# Fitting a minibinder to a thioesterase domain

The target is a thioesterase domain-containing protein from Pseudomonadota: MSYDVSDHPQGGRFVGSEHRFAVRVFFEDTDVAGVVYHANYLRFMERARSDMLRLLEIDQRGTIDAGEGVYAVAELSIRYRRPAKLDDALVVVSRVTQIRGASCHIHQTVRRGDESLSEADVVVAFLTTDGRPKRQPRAWVERFERLL

The starting design is a 63-residue minibinder: DLKKINRERLEESLKEVFRKLGIENASDFGEEITVRLKLNAPDMGVFAELFDENGDVLAYIEN

In silico complex, binder last:
């Protein structure tokens, strides 16, 4: 009998209120010089936010399929300090910084070891399927509040 | 799919504001750069500003 848990995707983890999500830089993430594209940092950060929601037991697929809403980025401020490169081992570190009725503010950092390569402040809004703000379910807000 | 459109608009707006400086990657600039994007739902209009390390606006777009 073969039982191979190594086939499960590696997820992130919480260390206290910080969510940590590992990312390996692959060739597809880089320009011809092996440097990560500026837009690709948004994708690393999006994966980290999605994993955070999964760990908080927020079922994004179920919520979308039920027509109840979806999170989308309303505002983003991103600083580029130093480039990530092909084969780098990165960690996206995420913290919830503020919770509102229809939105969540999240600070995210892409690190290589102790070095901060990029930082962002992200406002994610919970929206109806036609793009209007909608109050976050109370149970989700309570889960976010535990991280403040 | 609203989530996919949101991601695509953010990425395209980010690329566009860098293109106004004639650069294709943030690392080509030689110093720290900050970009601020605001997406106006439901029409998904985007305002983006690009700042140098001193906080001076170097480029912007409004779509």
């Amino acid at each position: 009998m073969s039982y191979d848990v190594s086939d499960h995707p590696q997820g992130g983890r919480f260390v206290g209120s910080e969510h940590r999500f590992a990312v390996r830089v692959f060739f597809e993430d880089t320009d011809v010089a092996g440097v990560v594209y500026h837009a690709n940092y948004l994708r690393f950060m999006e994966r980290a936010r999605s994993d955070m929601l999964r760990l908080l037991e927020i079922d994004q697929r179920g919520t979308i399929d039920a027509g109840e809403g979806v999170y989308a980025v309303a505002e983003l401020s991103i600083r580029y300090r130093r480039p990530a490169k092909l084969d780098d081992a990165l960690v996206v570190v995420s913290r919830v910084t503020q919770i509102r009725g229809a939105s969540c503010h999240i600070h995210q950092t892409v690190r290589r070891g102790d070095e901060s390569l990029s930082e962002a402040d992200v406002v994610v809004a919970f929206l109806t399927t036609d793009g209007r703000p909608k109050r976050q379910p109370r149970a989700w807000v309570e889960r976010f509040e535990r991280l403040l | 799919d609203l989530k996919k459109i949101n991601r695509e608009r953010l990425e395209e707006s980010l690329k566009e504001v860098f293109r106004k400086l004639g650069i294709e990657n943030a690392s080509d600039f030689g110093e720290e750069i900050t970009v601020r994007l605001k997406l106006n739902a439901p029409d998904m209009g985007v305002f983006a500003e690009l700042f140098d390390e001193n906080g001076d606006v170097l480029a912007y777009i409004e779509n």

The binder's first helix lies across target residues H38, A39, L42, R43 and E46, and reaches V70 to V73. A loop then passes the target's D31 and P83, and the binder's first strand pairs with the target strand from A74 to Y80.

All structures and binding outcomes here come from computed interfaces, not from measurements. Each candidate mutates the parent, the best binder so far, and is compared with it.

## The helix and the loop

If the binder carried L2D, E24S and A26T, would predicted binding get stronger? L2 rests against the target's V70 and L127, E24 grazes its H38, and A26 touches its Y80. No, it would weaken sharply. No reliable pose emerges. Putting a charge on a hydrophobic patch is a plausible cause, though the mutations can't be separated.

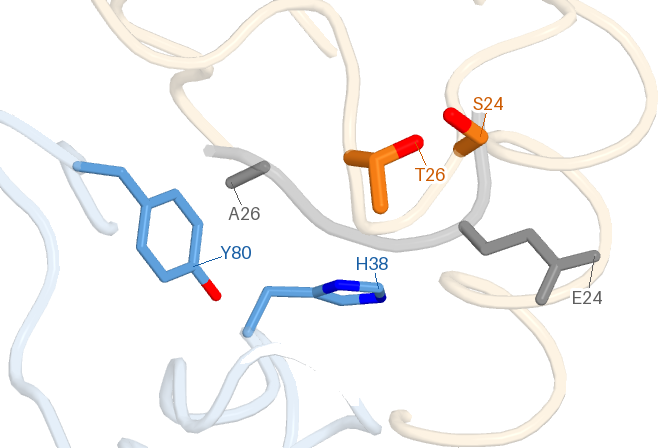
A26T and E24S overlaid on the parent's pose near target H38 and Y80, with old side chains gray, new ones orange and target residues blue. Each close-up shows one of several predicted models, with close polar atoms joined by dashes; the description keeps to bonds found in a majority of the models.

Is it true that L10M, L14F and T34D would leave binding unaffected? L10 meets target V73, L14 meets H38, A39 and L42, and T34 skims S77 to R79. No, predicted binding drops steeply. M10 keeps its contact and D34 gains a salt bridge to target R79, but F14 trades H38 and A39 for L76, I78 and Y80. Its ring may crowd the space between helix and strand.

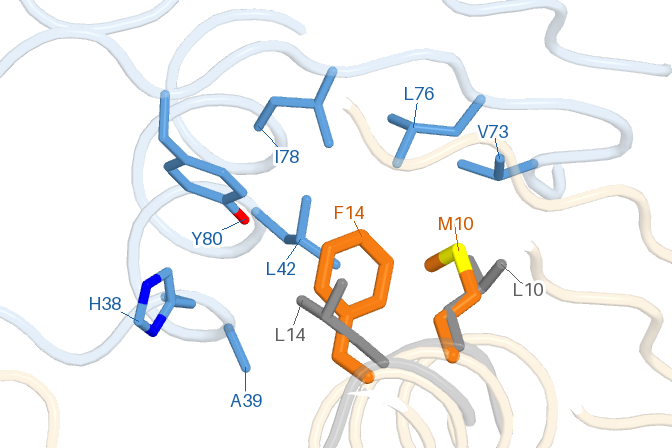
L14F and L10M among target H38, L42, V73, I78 and Y80.

Is E11I enhancing, neutral or detrimental? E11 lies against target A39 and forms a salt bridge with R43. It is predicted to be strongly detrimental. Isoleucine still touches R43 but cannot hydrogen-bond to it, probably leaving that charge short of a polar partner.

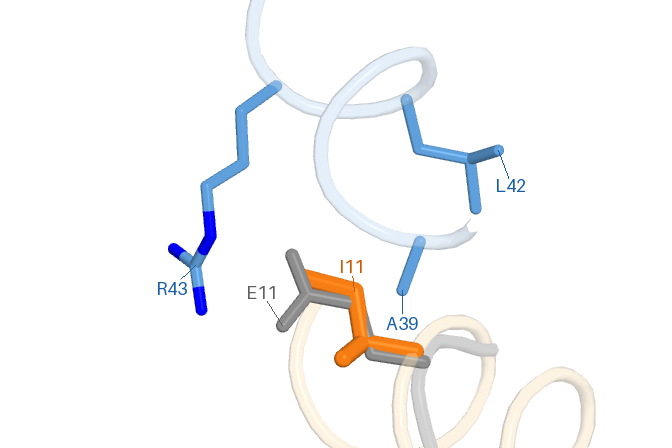
E11I beside target A39, L42 and R43.

## The strand and its neighbors

Does R36K damage binding? R36, on the binder's strand, only brushes target L76 and S77. It doesn't; predicted binding is stable. Lysine settles against S77 and preserves the charge, a mild exchange that is not kept.

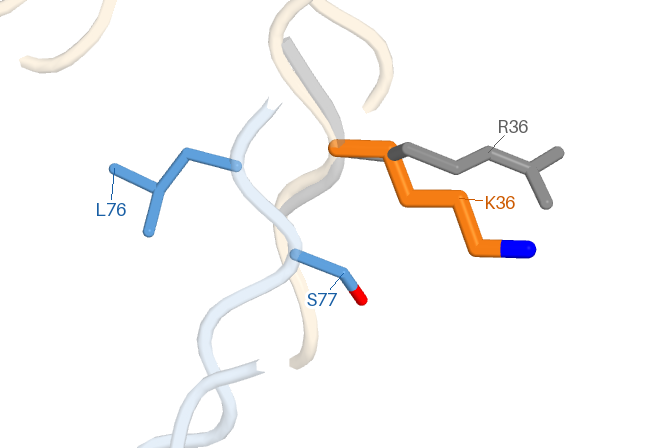
R36K next to target L76 and S77.

Is a variant with N6T, N25S and I33V likely to gain or lose affinity? N6 touches target A72 and hydrogen-bonds to V73's backbone, N25 bonds to D31, V36 and H38, and I33 pairs with Y80's backbone. Likely neither; modelled affinity holds, and the parent stays. Both asparagines' hydrogen bonds vanish, while V33 adds side-chain contact with target Y80 and the binder's E32 gains a salt bridge to R79. Either those hydrogen bonds matter little or the gains offset them.

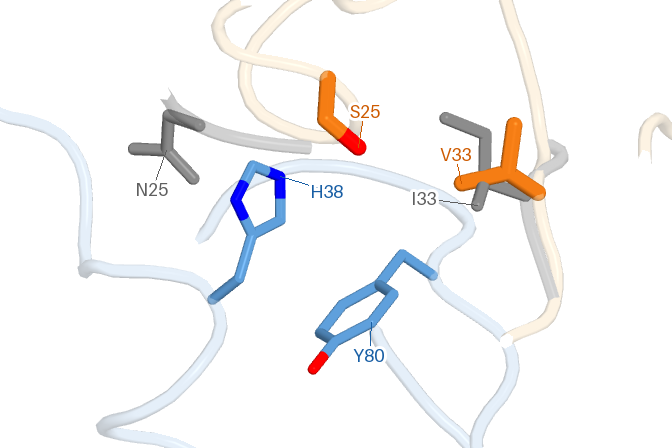
N25S and I33V near target H38 and Y80, with the parent overlaid on the new pose.

## Along the helix face

Would L2R alone strengthen binding? L2 covers the target's V70 and L127. No, predicted binding would be far weaker. Arginine finds no lasting contact, which suggests that this nonpolar patch needs a hydrophobic partner.

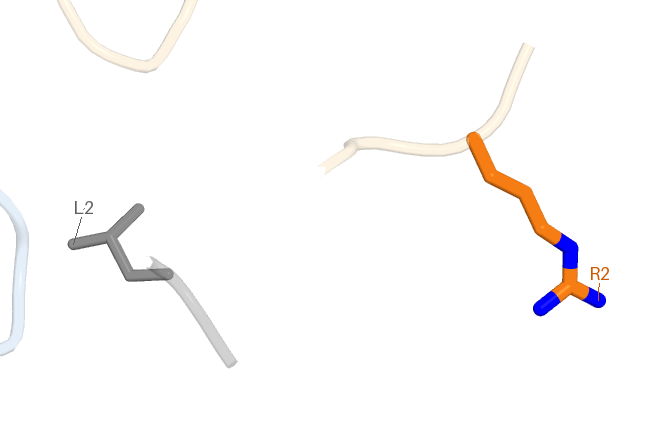
L2R, with the parent overlaid on the new pose and no target residue near enough to draw.

Would L10Y, E24L and V35L leave binding unchanged? L10 touches target V73, E24 is at the fringe of H38, and V35 pairs with I78's backbone. No, computed binding falls a long way. Y10 reaches target L42 and L35 leans on I78, while L24 makes no lasting contact and the loop loses bonds to D31 and H38. The larger side chains may prop the binder out of position.

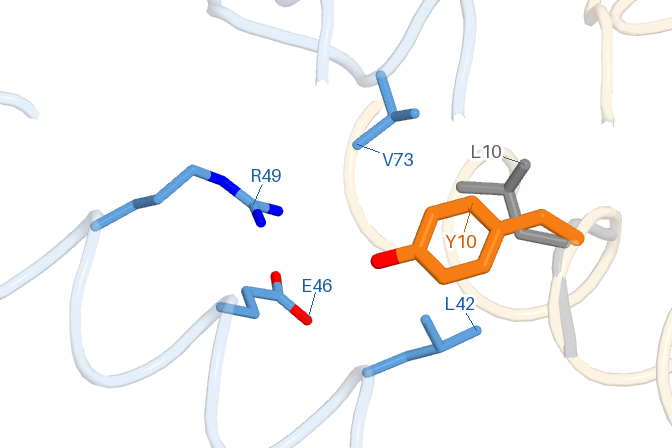
L10Y among target L42, E46, R49 and V73.

How should we classify L2F with E11N and L37Q? L2 sits on target V70 and L127, E11 pairs with R43, and L37 meets L76 through both backbone and side chain. The prediction is severely detrimental, with no trustworthy pose. Separate parts of the interface change at once, so the cause can't be located.

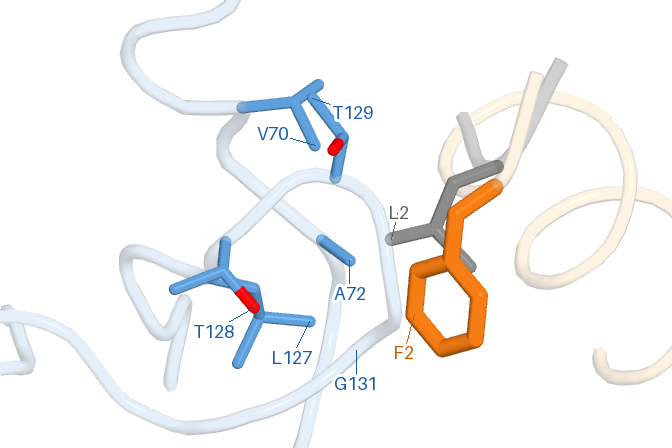
L2F near target V70, A72 and L127.

Do L14E, K15R and R36N harm binding? L14 nestles among target H38, A39 and L42, K15 touches A39, and R36 skirts S77. They do; predicted binding suffers badly. E14 hydrogen-bonds to target Y80 and N36 to S77, while R15 loses contact. Those bonds may not repay the cost of placing a carboxylate in a largely hydrophobic spot.

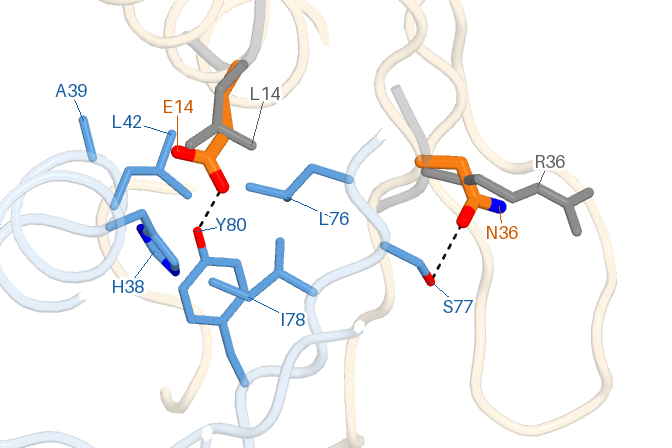
L14E and R36N with target H38, L42, S77 and Y80.

Should E11Q gain or lose affinity? The glutamate touches target A39 and supplies the salt bridge to R43. Neither; affinity is expected to hold, and the parent stays. Glutamine keeps both neighbors and hydrogen-bonds to R43. Set beside E11I, this suggests that a polar partner matters more than a negative charge.

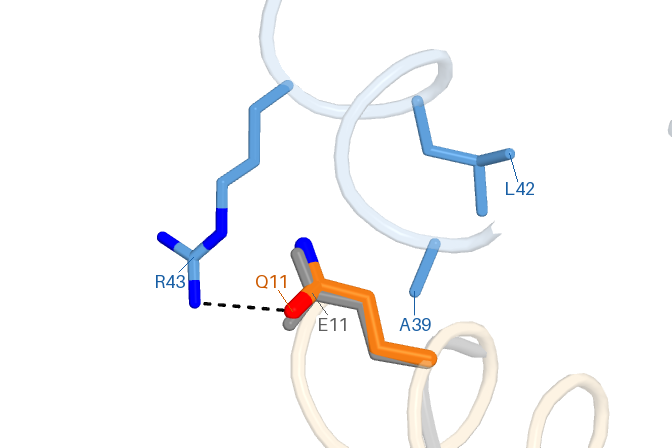
E11Q beside target A39, L42 and R43.

If the binder carried F18L, would it bind more tightly? F18 lies against target H38 and Y80. No, predicted binding stays about the same, so F18 remains. Leucine retains H38, and the binder's F29 meets Y80, perhaps compensating. The binder's N25 loses its hydrogen bonds here too, so their loss alone is a poor explanation for the drops elsewhere.

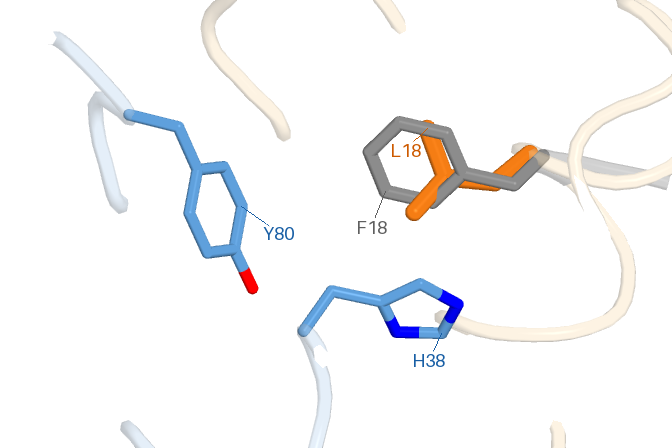
F18L near target H38 and Y80.

Is binding indifferent to L2K, K3L and R36M? L2 contacts target V70 and L127, K3 touches V70 and bonds to Y71's backbone, and R36 hardly reaches the target strand. No, predicted binding drops heavily, and the pose becomes uncertain. This fits the trouble with charge at binder position 2, although the other mutations could contribute.

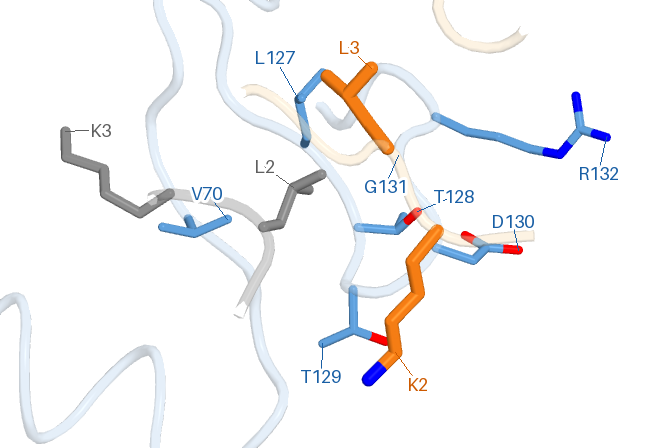
K3L and L2K overlaid on the parent's pose near target V70, L127 and T129.

On its own, is L10Y helpful, neutral or harmful? L10's partner is target V73. It is predicted to be very harmful. Tyrosine keeps V73 and adds L42, while contacts shift along the helix and loop. Methionine also appeared in a much weaker candidate, so leucine's size and shape probably suit this space.

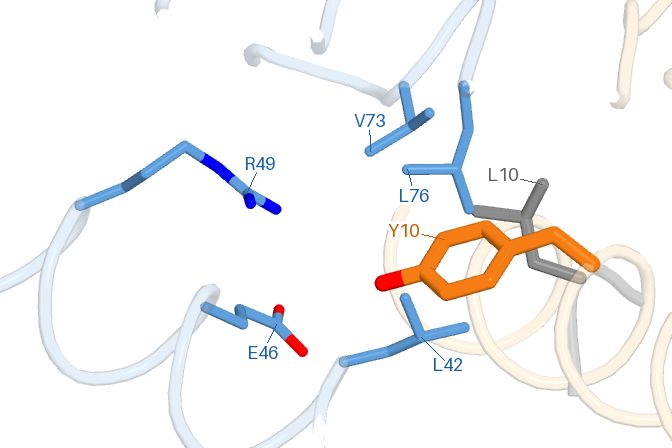
L10Y surrounded by target L42, E46, R49, V73 and L76.

## The strand's ends and the adjoining loop

Does L39I damage binding? L39 pairs with the backbone of target A74 and touches it with its side chain. It doesn't; predicted binding improves, and this becomes the parent. I39 retains the backbone bond but adds no contact, so the contacts don't explain the gain. Isoleucine's β-branched side chain favors strands and may steady the pairing.

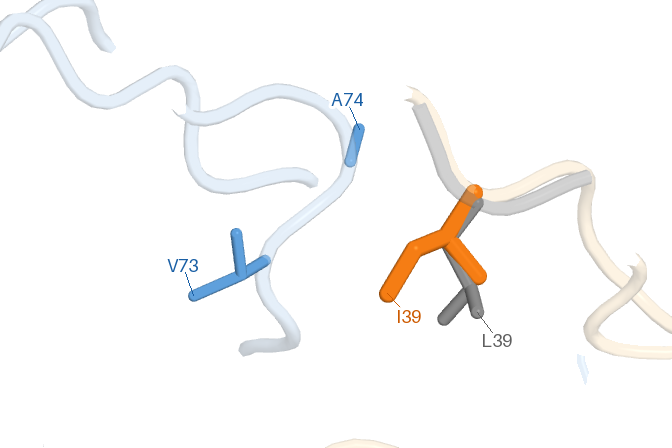
L39I beside target V73 and A74.

Would adding R7P, K15E and I33V gain or lose affinity? In this parent, R7 forms a salt bridge with target E46, K15 touches H38, and I33 pairs with Y80. A large loss is predicted. E15 touches target A39 and V33 leans on Y80, but the salt bridge disappears, and the binder's L2 and K3 lose contacts. Proline likely disrupts the start of the helix.

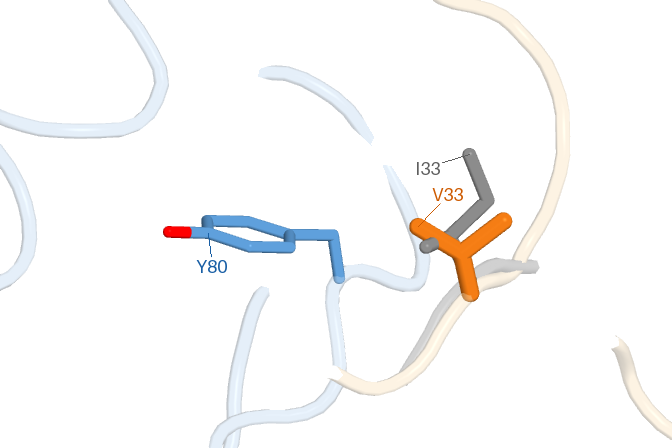
I33V beside target Y80.

Would S27Y, I33V and R36K make binding stronger? S27 touches target P83, I33 pairs with Y80, and R36 now rests on S77. Yes, predicted binding gets stronger, and all three join L39I in the parent. Y27 lies among target Y41 and Y80 to P83, hydrogen-bonding to Y41 and the backbones of R82 and L117. V33 adds contact with Y80, and K36 stays on S77. Tyrosine is the likeliest contributor, since its ring and hydroxyl can serve a pocket that serine is too short to fill, but it is never tested alone.

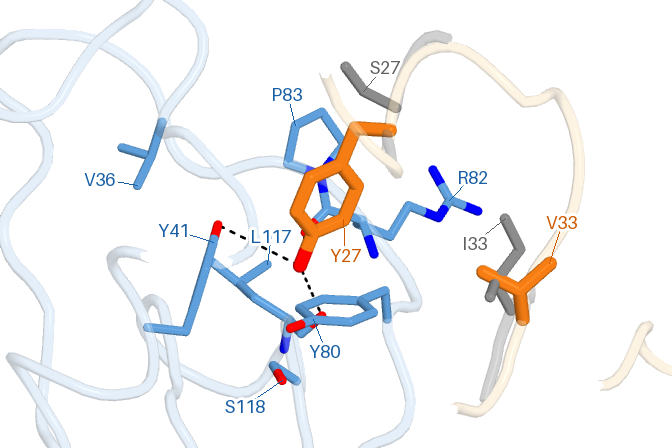
S27Y and I33V with target Y41, Y80, R82, P83 and L117.

Would E32G leave binding as it is? E32 makes salt bridges with target R79 and R81. No, predicted binding drops. Glycine scarcely reaches either arginine. The lost charge pairing probably matters, and a more flexible loop may add to the cost.

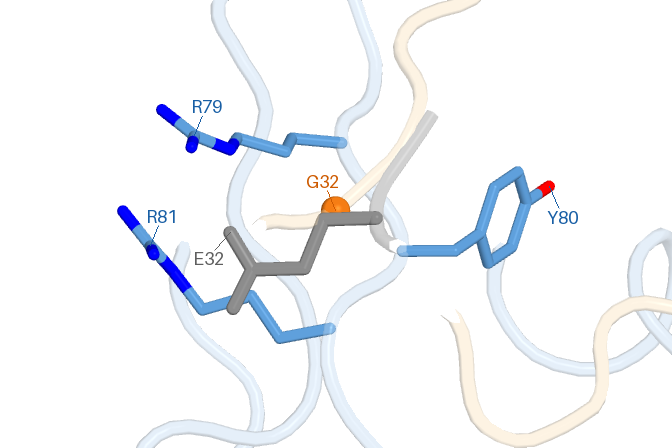
E32G near target R79, Y80 and R81.

Are K4S, L37F and N63V together enhancing, neutral or detrimental? K4 and N63 have no persistent target partners, while L37 pairs with and rests against target L76. They are strongly detrimental in the prediction. F37 keeps the same contacts and the other two gain none, leaving the drop unexplained locally. Crowding by the ring or a change in the binder's fold is possible.

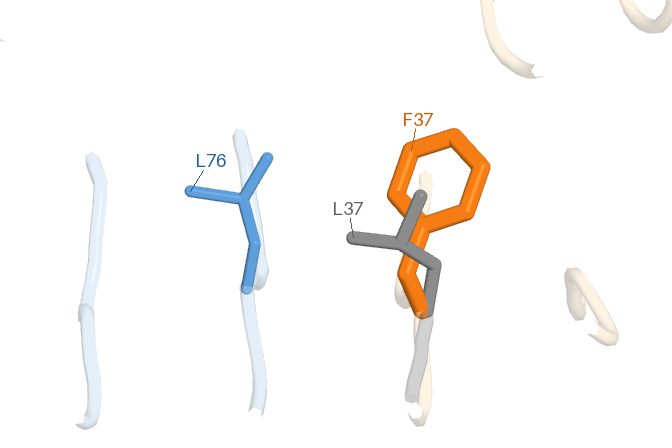
L37F against target L76.

Do K15E, E24G and N25S hurt binding? K15 touches target A39, E24 brushes Y37 and H38, and N25 bonds to D31 and V36's backbone. They do; predicted binding suffers. E15 makes hydrogen bonds to the backbone at target H38 and A39, but G24 and S25 lose touch. The loop may loosen, though N25S was tolerated in an earlier combination.

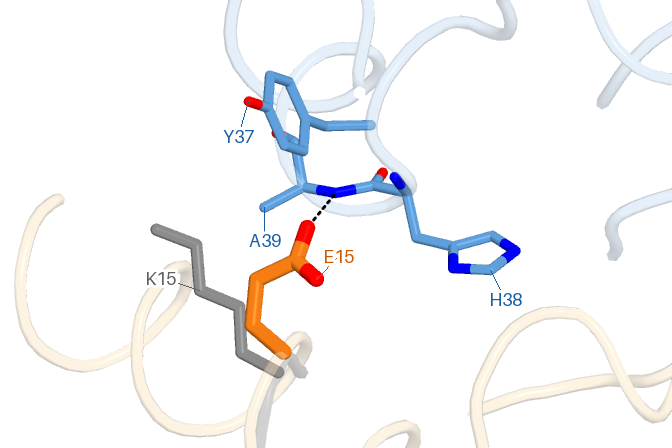
K15E near target Y37, H38 and A39.

## What this target wants

The best design carries S27Y, I33V, R36K and L39I: DLKKINRERLEESLKEVFRKLGIENAYDFGEEVTVKLKINAPDMGVFAELFDENGDVLAYIEN

Its modelled interface is confident, and its predicted binding is far better than the starting design's.

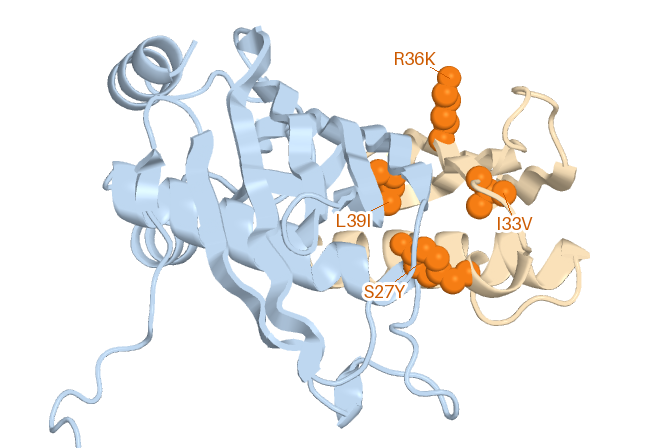
The final complex, with the target pale blue, the binder pale orange and the mutated side chains as orange spheres.

On the binder's helix, the predictions favor leucines at positions 2, 10 and 14, facing target V70, V73 and L42 respectively. Position 11 needs a polar partner for target R43, either glutamate or glutamine. The best design also keeps R7 opposite target E46, while position 18 accepts phenylalanine or leucine.

In the loop, they favor tyrosine at 27, reaching toward target Y41 and P83, and glutamate at 32 for target R79 and R81. The strand should keep its backbone pairing through binder positions 33, 35, 37 and 39, with isoleucine preferred over leucine at 39.

The clearest things to avoid are arginine at 2, tyrosine at 10, isoleucine at 11 and glycine at 32. Proline at 7, a ring or an acid at 14, and replacements for L37 also look risky, although that evidence comes only from combined mutations.